# Side-chain choices in a minibinder for SdpR

The target is SdpR, a bacterial transcriptional repressor. The site is largely helical, mixing nonpolar and charged side chains, with loop segments near both ends of the chain. Any effect on binding described here, like every structure, is a model's prediction rather than an experimental finding.

Target sequence: MSAFRPRSLSMSDSFFKAIADANRRKILLLLKKRGTMSAGDIAKYFDISKPALSEHLKILKNADLITAIKKKQYIYYALNTTVFEDILAYIAEILNKREV

Starting minibinder, 86 residues: LGLRFLREMRQYDEERLAKSSDREERRNLRKLIELIRKAEAGDRAALEESRELLSALRNFLADIGDSKRARLVNEGVKEAERALAQ

Folding the sequences together gives this model.
Amino acid sequence: MSAFRPRSLSMSDSFFKAIADANRRKILLLLKKRGTMSAGDIAKYFDISKPALSEHLKILKNADLITAIKKKQYIYYALNTTVFEDILAYIAEILNKREV
Amino acid sequence: LGLRFLREMRQYDEERLAKSSDREERRNLRKLIELIRKAEAGDRAALEESRELLSALRNFLADIGDSKRARLVNEGVKEAERALAQ
Repeated sequence: MSAFRPRSLSMSDSFFKAIADANRRKILLLLKKRGTMSAGDIAKYFDISKPALSEHLKILKNADLITAIKKKQYIYYALNTTVFEDILAYIAEILNKREV
Repeated sequence: LGLRFLREMRQYDEERLAKSSDREERRNLRKLIELIRKAEAGDRAALEESRELLSALRNFLADIGDSKRARLVNEGVKEAERALAQ
């Protein structure tokens, strides 16, 4: 990949799949409010199995909505704020065209 | 005329595609543009998929606290629902 490859802003299939599930949307809000969290910390807010949470995190990571940060023996997850801001800007541009 | 939100979304995506040099972005834009074109042409499966995408987007905006934009996207959801009821 080149050093200047632009981040994909587009509303991809992976993005729509990622935001279709209520638990995944709640994970995104949680990370937005709390910042970086381990999977174990995230699990405390949801009544789902550890394998189910792991699958949600994989789907969110595949959509680039979250990033995995390795700190020693632990993996932490954080909101990908650049992608998040790009999505909101995209929506704002569409909605600005509707303004009279 | 009954799918105004989707039409504006497609038009914006076409403007973005014309300016994009990123291969992945171009592929994603073309795919979304084609979906919306099919919906506008009356393809009911494409219209249903478009409604589902807009619903997911509305729910996403509502869940992160952007209720104003969620309500605007919901207008697009309602347009698609009315077209599907035809």

Every edit is to the binder. Each trial is compared with the parent, the best design so far, and its edits are carried forward only if it improves on that parent.

1. True or false: E24V+L57E binds less tightly than the parent? True, far less tightly in the prediction. Binder E24, on helix 2, has no lasting target contact, while L57, on helix 3, nestles against target M11, F15 and I91. The variant cannot be placed reliably on the target. Putting a charge into that oily patch is the likely cost, though the edits are not separated.

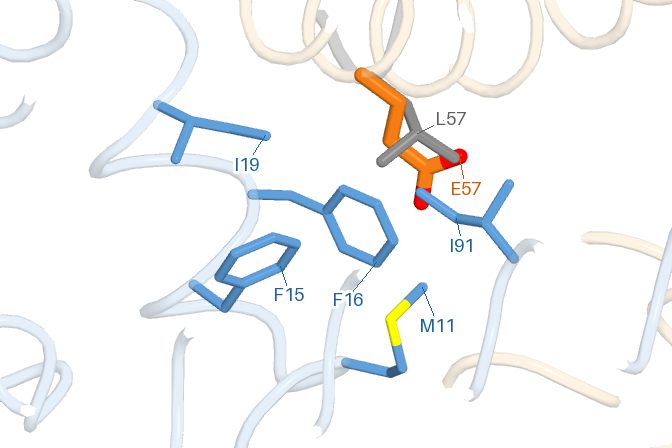
L57E beside target M11, F15, F16, I19 and I91, with the old side chain gray, the new one orange and target residues blue. In every panel, a dashed line is a polar contact in that particular model; the text goes by what most predictions agree on, which may be fewer bonds.

2. With F5N+L57V, is binding tightened or loosened? Loosened, by the look of the model. On helix 1, binder F5 lies against target I94, L95 and R98, whereas asparagine only grazes R98. Valine at 57 keeps target I91 but trades M11 and F15 for F16. Both edits remove nonpolar bulk, so either could be responsible.

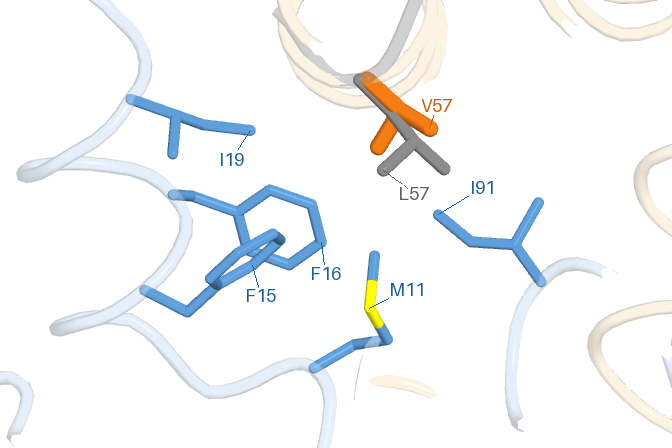
L57V among target M11, F15, F16, I19 and I91.

3. How does R16W fare against the parent? About equally, in the prediction. The helix 1 arginine rests on target L9; tryptophan merely brushes target R5 and R7, and binder L57 loses target M11. The large ring apparently finds no pocket along this loop.

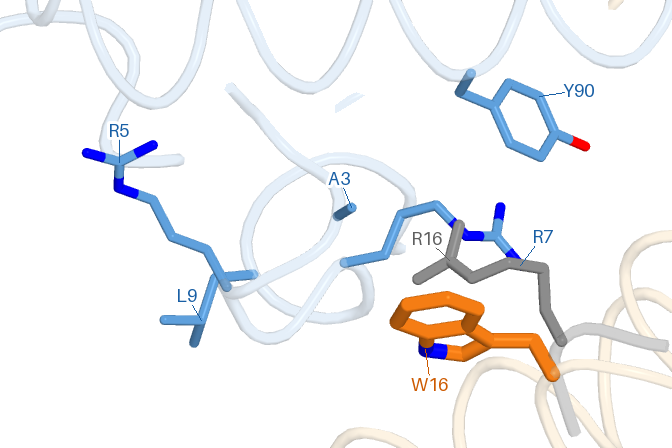
R16W near target R5, R7 and L9.

4. Does E15D raise binding? It doesn't; computed binding is flat. Binder E15, on helix 1, forms a salt bridge with target K97, which the shorter aspartate loses. Surface charge pairs compete with water, which may be why this one seems dispensable.

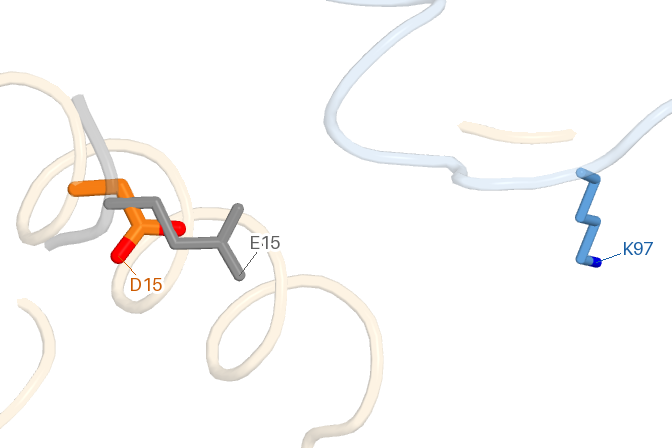
E15D with target K97.

5. True or false: L57W+F60I weakens binding? True, as modelled. On helix 3, tryptophan keeps the leucine's partners and adds target I87. Isoleucine at 60 keeps target I19 but exchanges the ring's contacts with L28 and F84 for R25. Crowding at 57 or thinner packing at 60 could explain the decline.

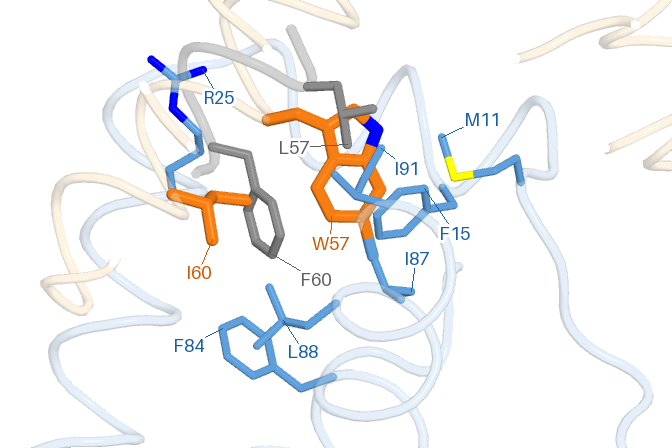
L57W+F60I among target M11, F15, R25, F84, I87 and I91.

6. Does E15Q+E25D tighten or loosen binding? Seemingly neither, in the model. Glutamine at 15 gives up the salt bridge to target K97, again without evident cost. On helix 2, either acid at 25 only skims the target loop around S10, so there is probably little to lose.

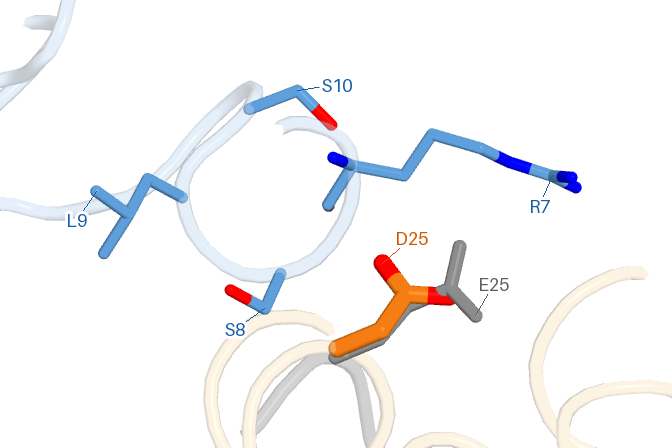
E25D beside target R7, S8, L9 and S10.

7. How does E8K+I64M compare with the parent? It is predicted to fare better, and becomes the new parent. On helix 1, lysine replaces a salt bridge to target R98 with contacts to K97 and E99, including a hydrogen bond to the K97 backbone. Binder R4 also pairs with target E99. On helix 3, isoleucine meets just target F84, while the longer, flexible methionine also reaches L28, L29 and K32, and its backbone hydrogen-bonds to K32. Fuller packing is a plausible reason, but neither edit can claim the gain alone.

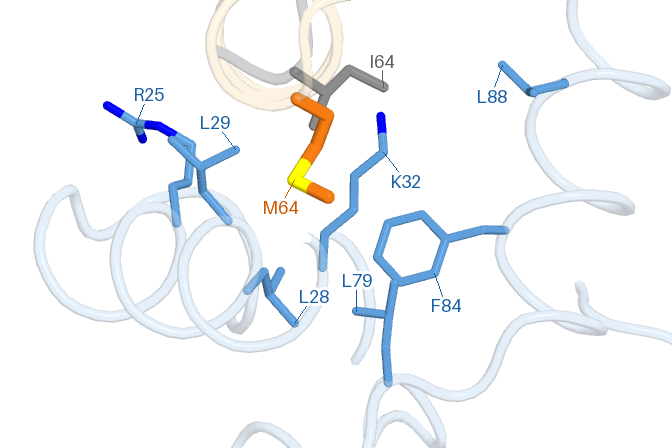
I64M among target L28, L29, K32, L79 and F84.

8. Does M9Y+D13V raise binding? It doesn't; it lowers predicted binding. On helix 1, binder M9 contacts target Y90 and I94, and binder D13 hydrogen-bonds to that same Y90. Tyrosine at 9 leaves target Y90 for M11, while valine at 13 makes no stable contact. Binder R4 also loses target E99. Releasing the target's tyrosine at both positions probably contributes.

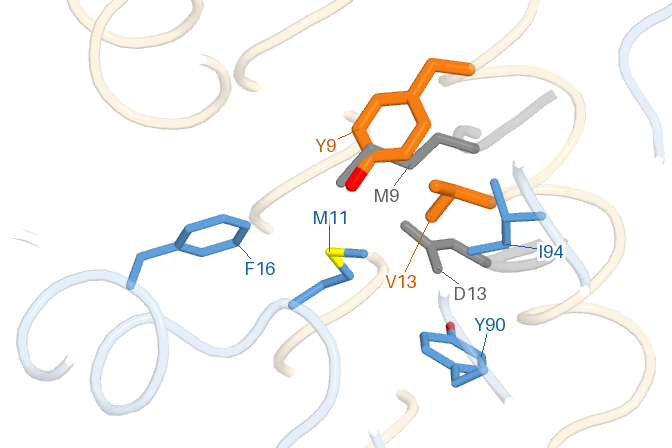
M9Y+D13V with target M11, F16, Y90 and I94.

9. True or false: Q11R+D22L binds less tightly than the parent? True, according to the prediction. Binder Q11, on helix 1, and D22, in the following loop, make only glancing contacts, and their replacements make no lasting ones. Yet the binder shifts, and its M9 and Y12 lose target Y90. The local contacts do not explain that shift.

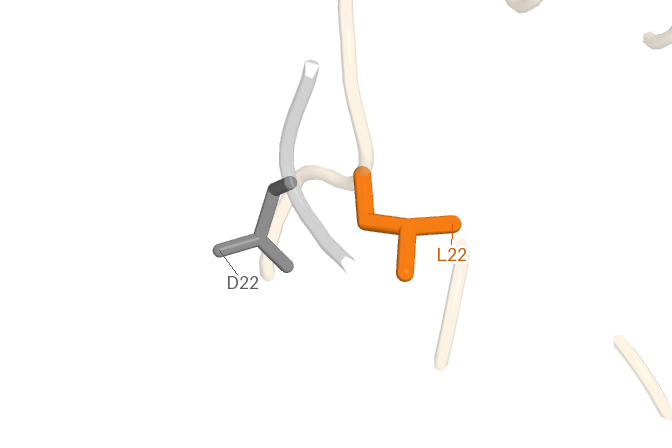
D22L, with the old binder laid onto the new pose and no target residue close enough to draw.

10. With R69A, is binding tightened or loosened? Neither, the model suggests. The helix 4 arginine leans on target I91, which alanine scarcely reaches. That contact appears to contribute little in this parent.

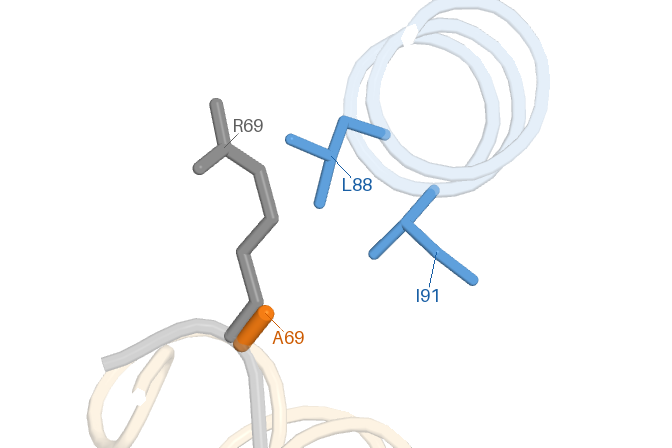
R69A beside target L88 and I91.

11. How does E24N fare beside the parent? Its predicted binding is about equal. Asparagine lightly touches target S10, where glutamate has no regular partner, and binder R4 loses its salt bridge to target E99. Tolerance of a neutral residue here points toward L57E as the main problem in trial 1.

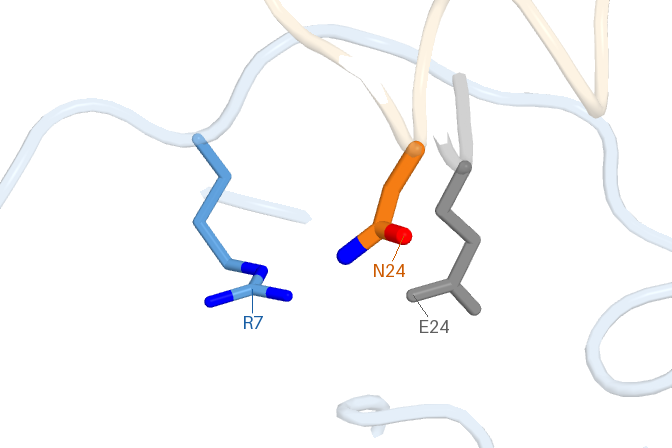
E24N near target R7.

12. Does D66E raise binding? It does in the model, and the edit is carried forward. In the loop between binder helices 3 and 4, aspartate hardly reaches target L88, whereas glutamate settles against it. The extra methylene probably supplies both reach and nonpolar surface. The gain comes even though binder R4 lets go of target E99.

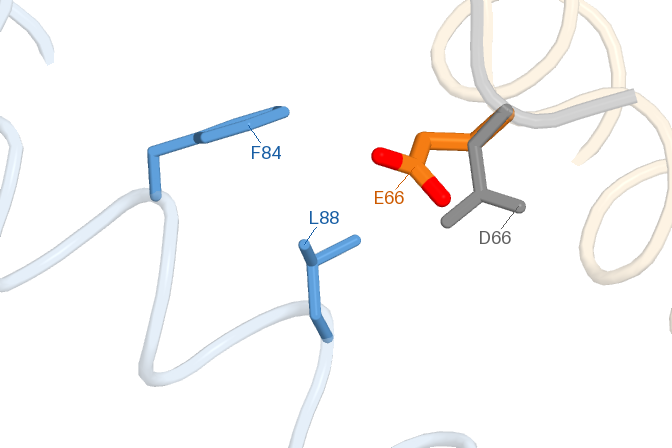
D66E beside target F84 and L88.

13. True or false: F5I+D13Y weakens binding? True, and the predicted loss is large. Binder position 5 leaves target I94 and only brushes L95. Tyrosine at 13 meets target M11 but loses the aspartate's hydrogen bond to target Y90. As in trial 8, losing this bond accompanies a decline, which suggests it matters, though neither trial isolates it.

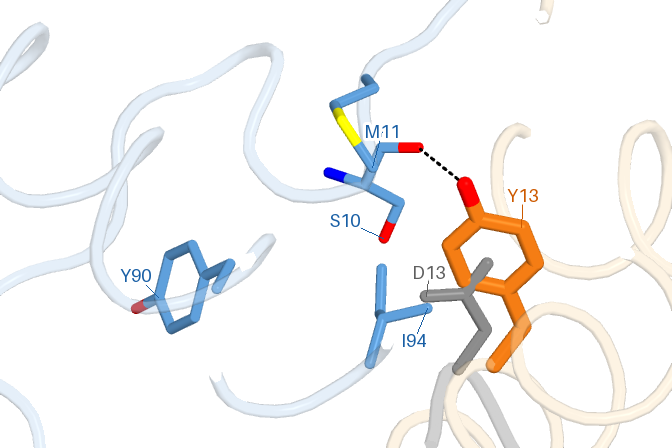
D13Y among target S10, M11, Y90 and I94.

14. Does L57Y tighten or loosen binding? It loosens it, going by the prediction. Tyrosine keeps target F15 and I91, loses M11, adds F16 and Y90, and hydrogen-bonds to the S10 backbone. New contacts need not mean a better fit. Every variant that replaces binder L57 does worse, so leucine's shape and nonpolar character seem to suit this patch.

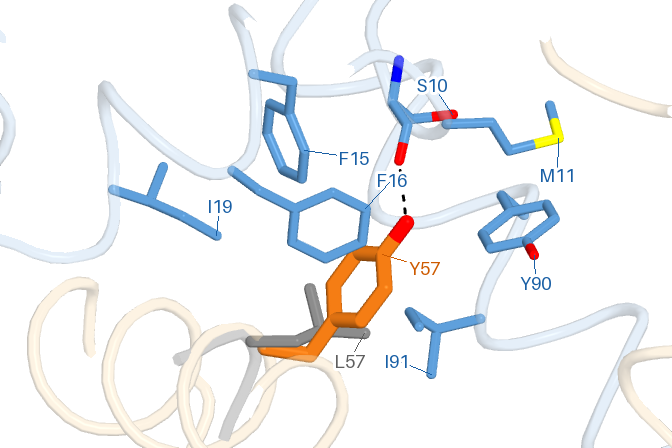
L57Y among target S10, M11, F15, F16, Y90 and I91.

15. How does F5V+L61M fare against the parent? About equally, as computed. Position 5 moves from target I94 to L95, while methionine on helix 3 keeps target I91 and adds L88. The edits may be individually neutral or may cancel out; either way, a ring at 5 seems unnecessary in this combination.

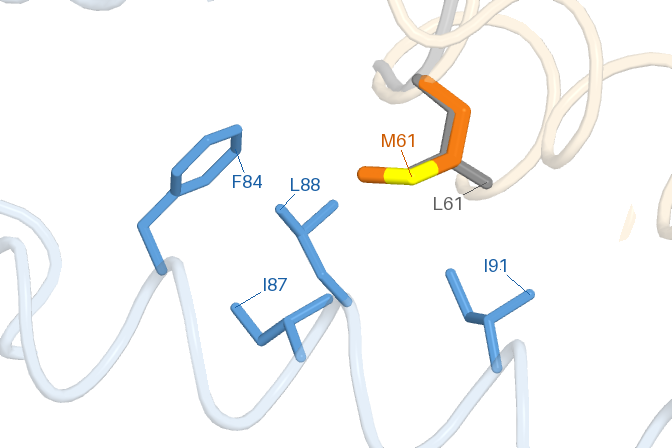
L61M with target F84, I87, L88 and I91.

16. Does R16F+R69M raise binding? It doesn't; modelled binding stays level. Phenylalanine at 16 loses the arginine's hydrogen bond to the backbone of target L9. Methionine at 69 keeps target L88 and I91 and adds A92, so it can plausibly stand in for the hydrocarbon part of arginine.

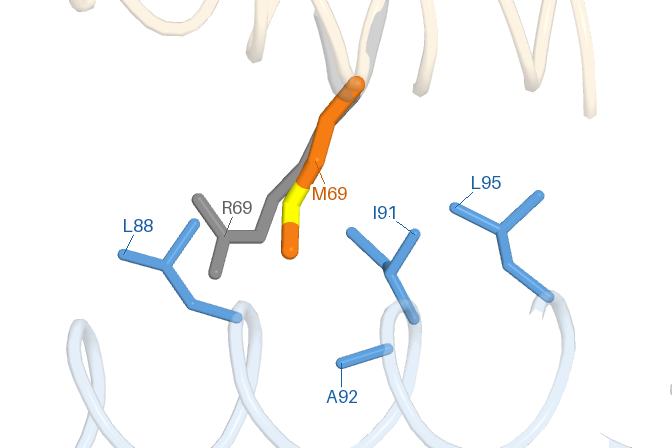
R69M beside target L88, I91, A92 and L95.

17. True or false: R16Y+L29T binds less tightly than the parent? False; predicted binding is roughly equal. Tyrosine at 16 lies against target F4 and R7, bonding to the backbone of R7 instead of L9. On helix 2, threonine trades the leucine's contact with target S10 for a hydrogen bond to R7. This target loop seems to accept different arrangements without much preference.

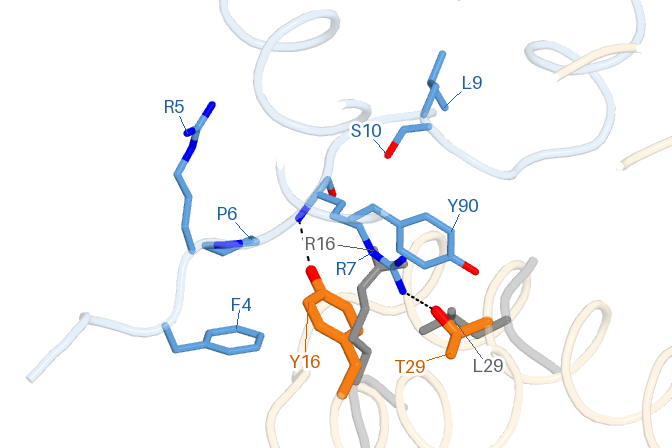
R16Y+L29T near target F4, R7, L9 and S10.

18. With L53K+L72G, is binding tightened or loosened? Tightened, by the look of the prediction, and both edits join the parent. On helix 3, lysine keeps the leucine's contact with target F16 and adds a salt bridge to target D13. Its hydrocarbon stem and charged tip plausibly suit a ring beside an acid. Glycine, on helix 4, gives up most contact with target L95 and generally destabilizes helices. The lysine is thus the likelier contributor, but it is not tested alone.

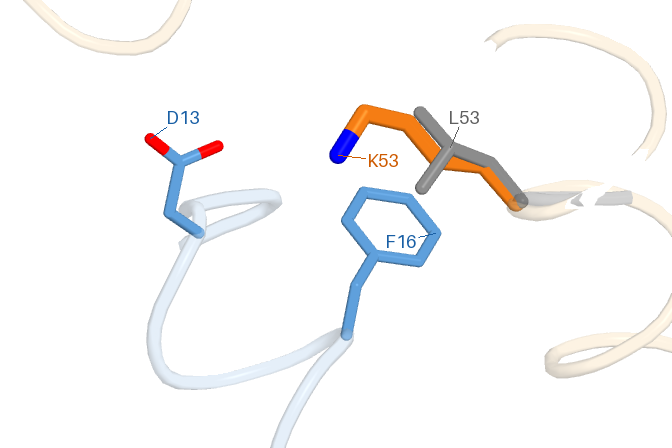
L53K beside target D13 and F16.

19. How does M9I+N28D compare with the parent? It fares far worse in the model. Isoleucine only grazes target Y90 and I94, where methionine fits closely. On helix 2, aspartate swaps the asparagine's hydrogen bond to target S10 for one to S14, and sits near the negative target D13. The binder shifts as well. Lost packing and charge repulsion may both contribute.

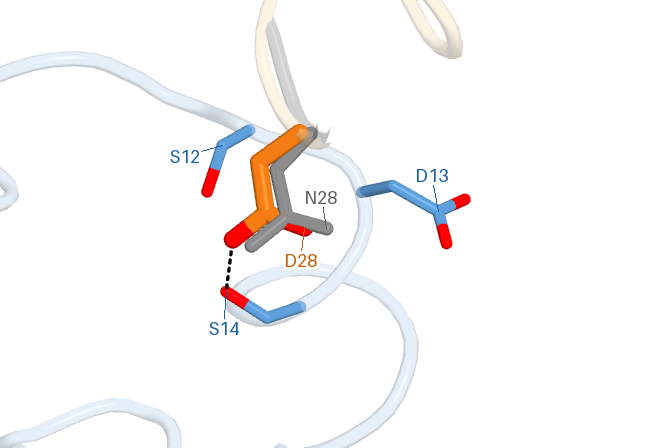
N28D near target S12, D13 and S14, with the old binder laid onto the new pose.

The best design overall comes from trial 18. It carries E8K+L53K+I64M+D66E+L72G and is predicted to fare far better than the start.

Final sequence: LGLRFLRKMRQYDEERLAKSSDREERRNLRKLIELIRKAEAGDRAALEESREKLSALRNFLADMGESKRARGVNEGVKEAERALAQ

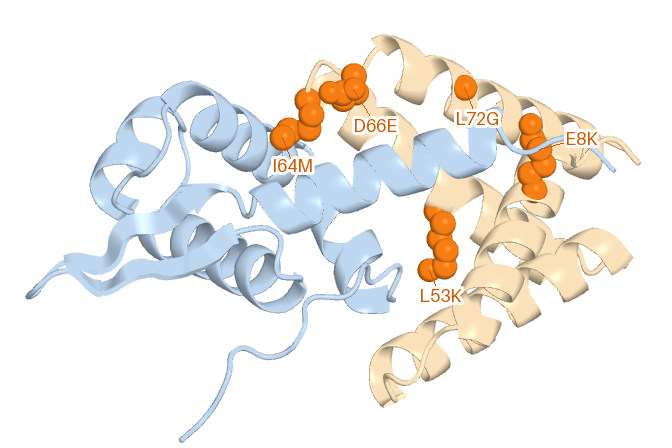
The final complex, with the target pale blue, the binder pale orange and side chains that differ from the start as orange spheres.

What does SdpR want from a binder? The predictions favor a nonpolar face on helix 3: leucine at 57 against target M11, F15 and I91, phenylalanine at 60 against target I19, L28 and F84, and methionine at 64 reaching target L28, L29 and K32. Around it, they favor long charged side chains: glutamate at 66 on target L88, lysine at 53 by target D13 and F16, and lysine at 8 by target K97. They also favor keeping binder M9 and D13 against target Y90, and a neutral hydrogen-bonding residue at 28 facing target S10. Among these preferences, only those at 57 and 66 rest on single edits.

The predictions disfavor a charged, smaller or aromatic residue at binder position 57, replacements at 13 that lose the hydrogen bond to target Y90, and an acid at 28 beside target D13. They show little reward for aromatic rings at 16 or for the substitutions tried at 15 and 69, where contacts change while computed binding holds steady.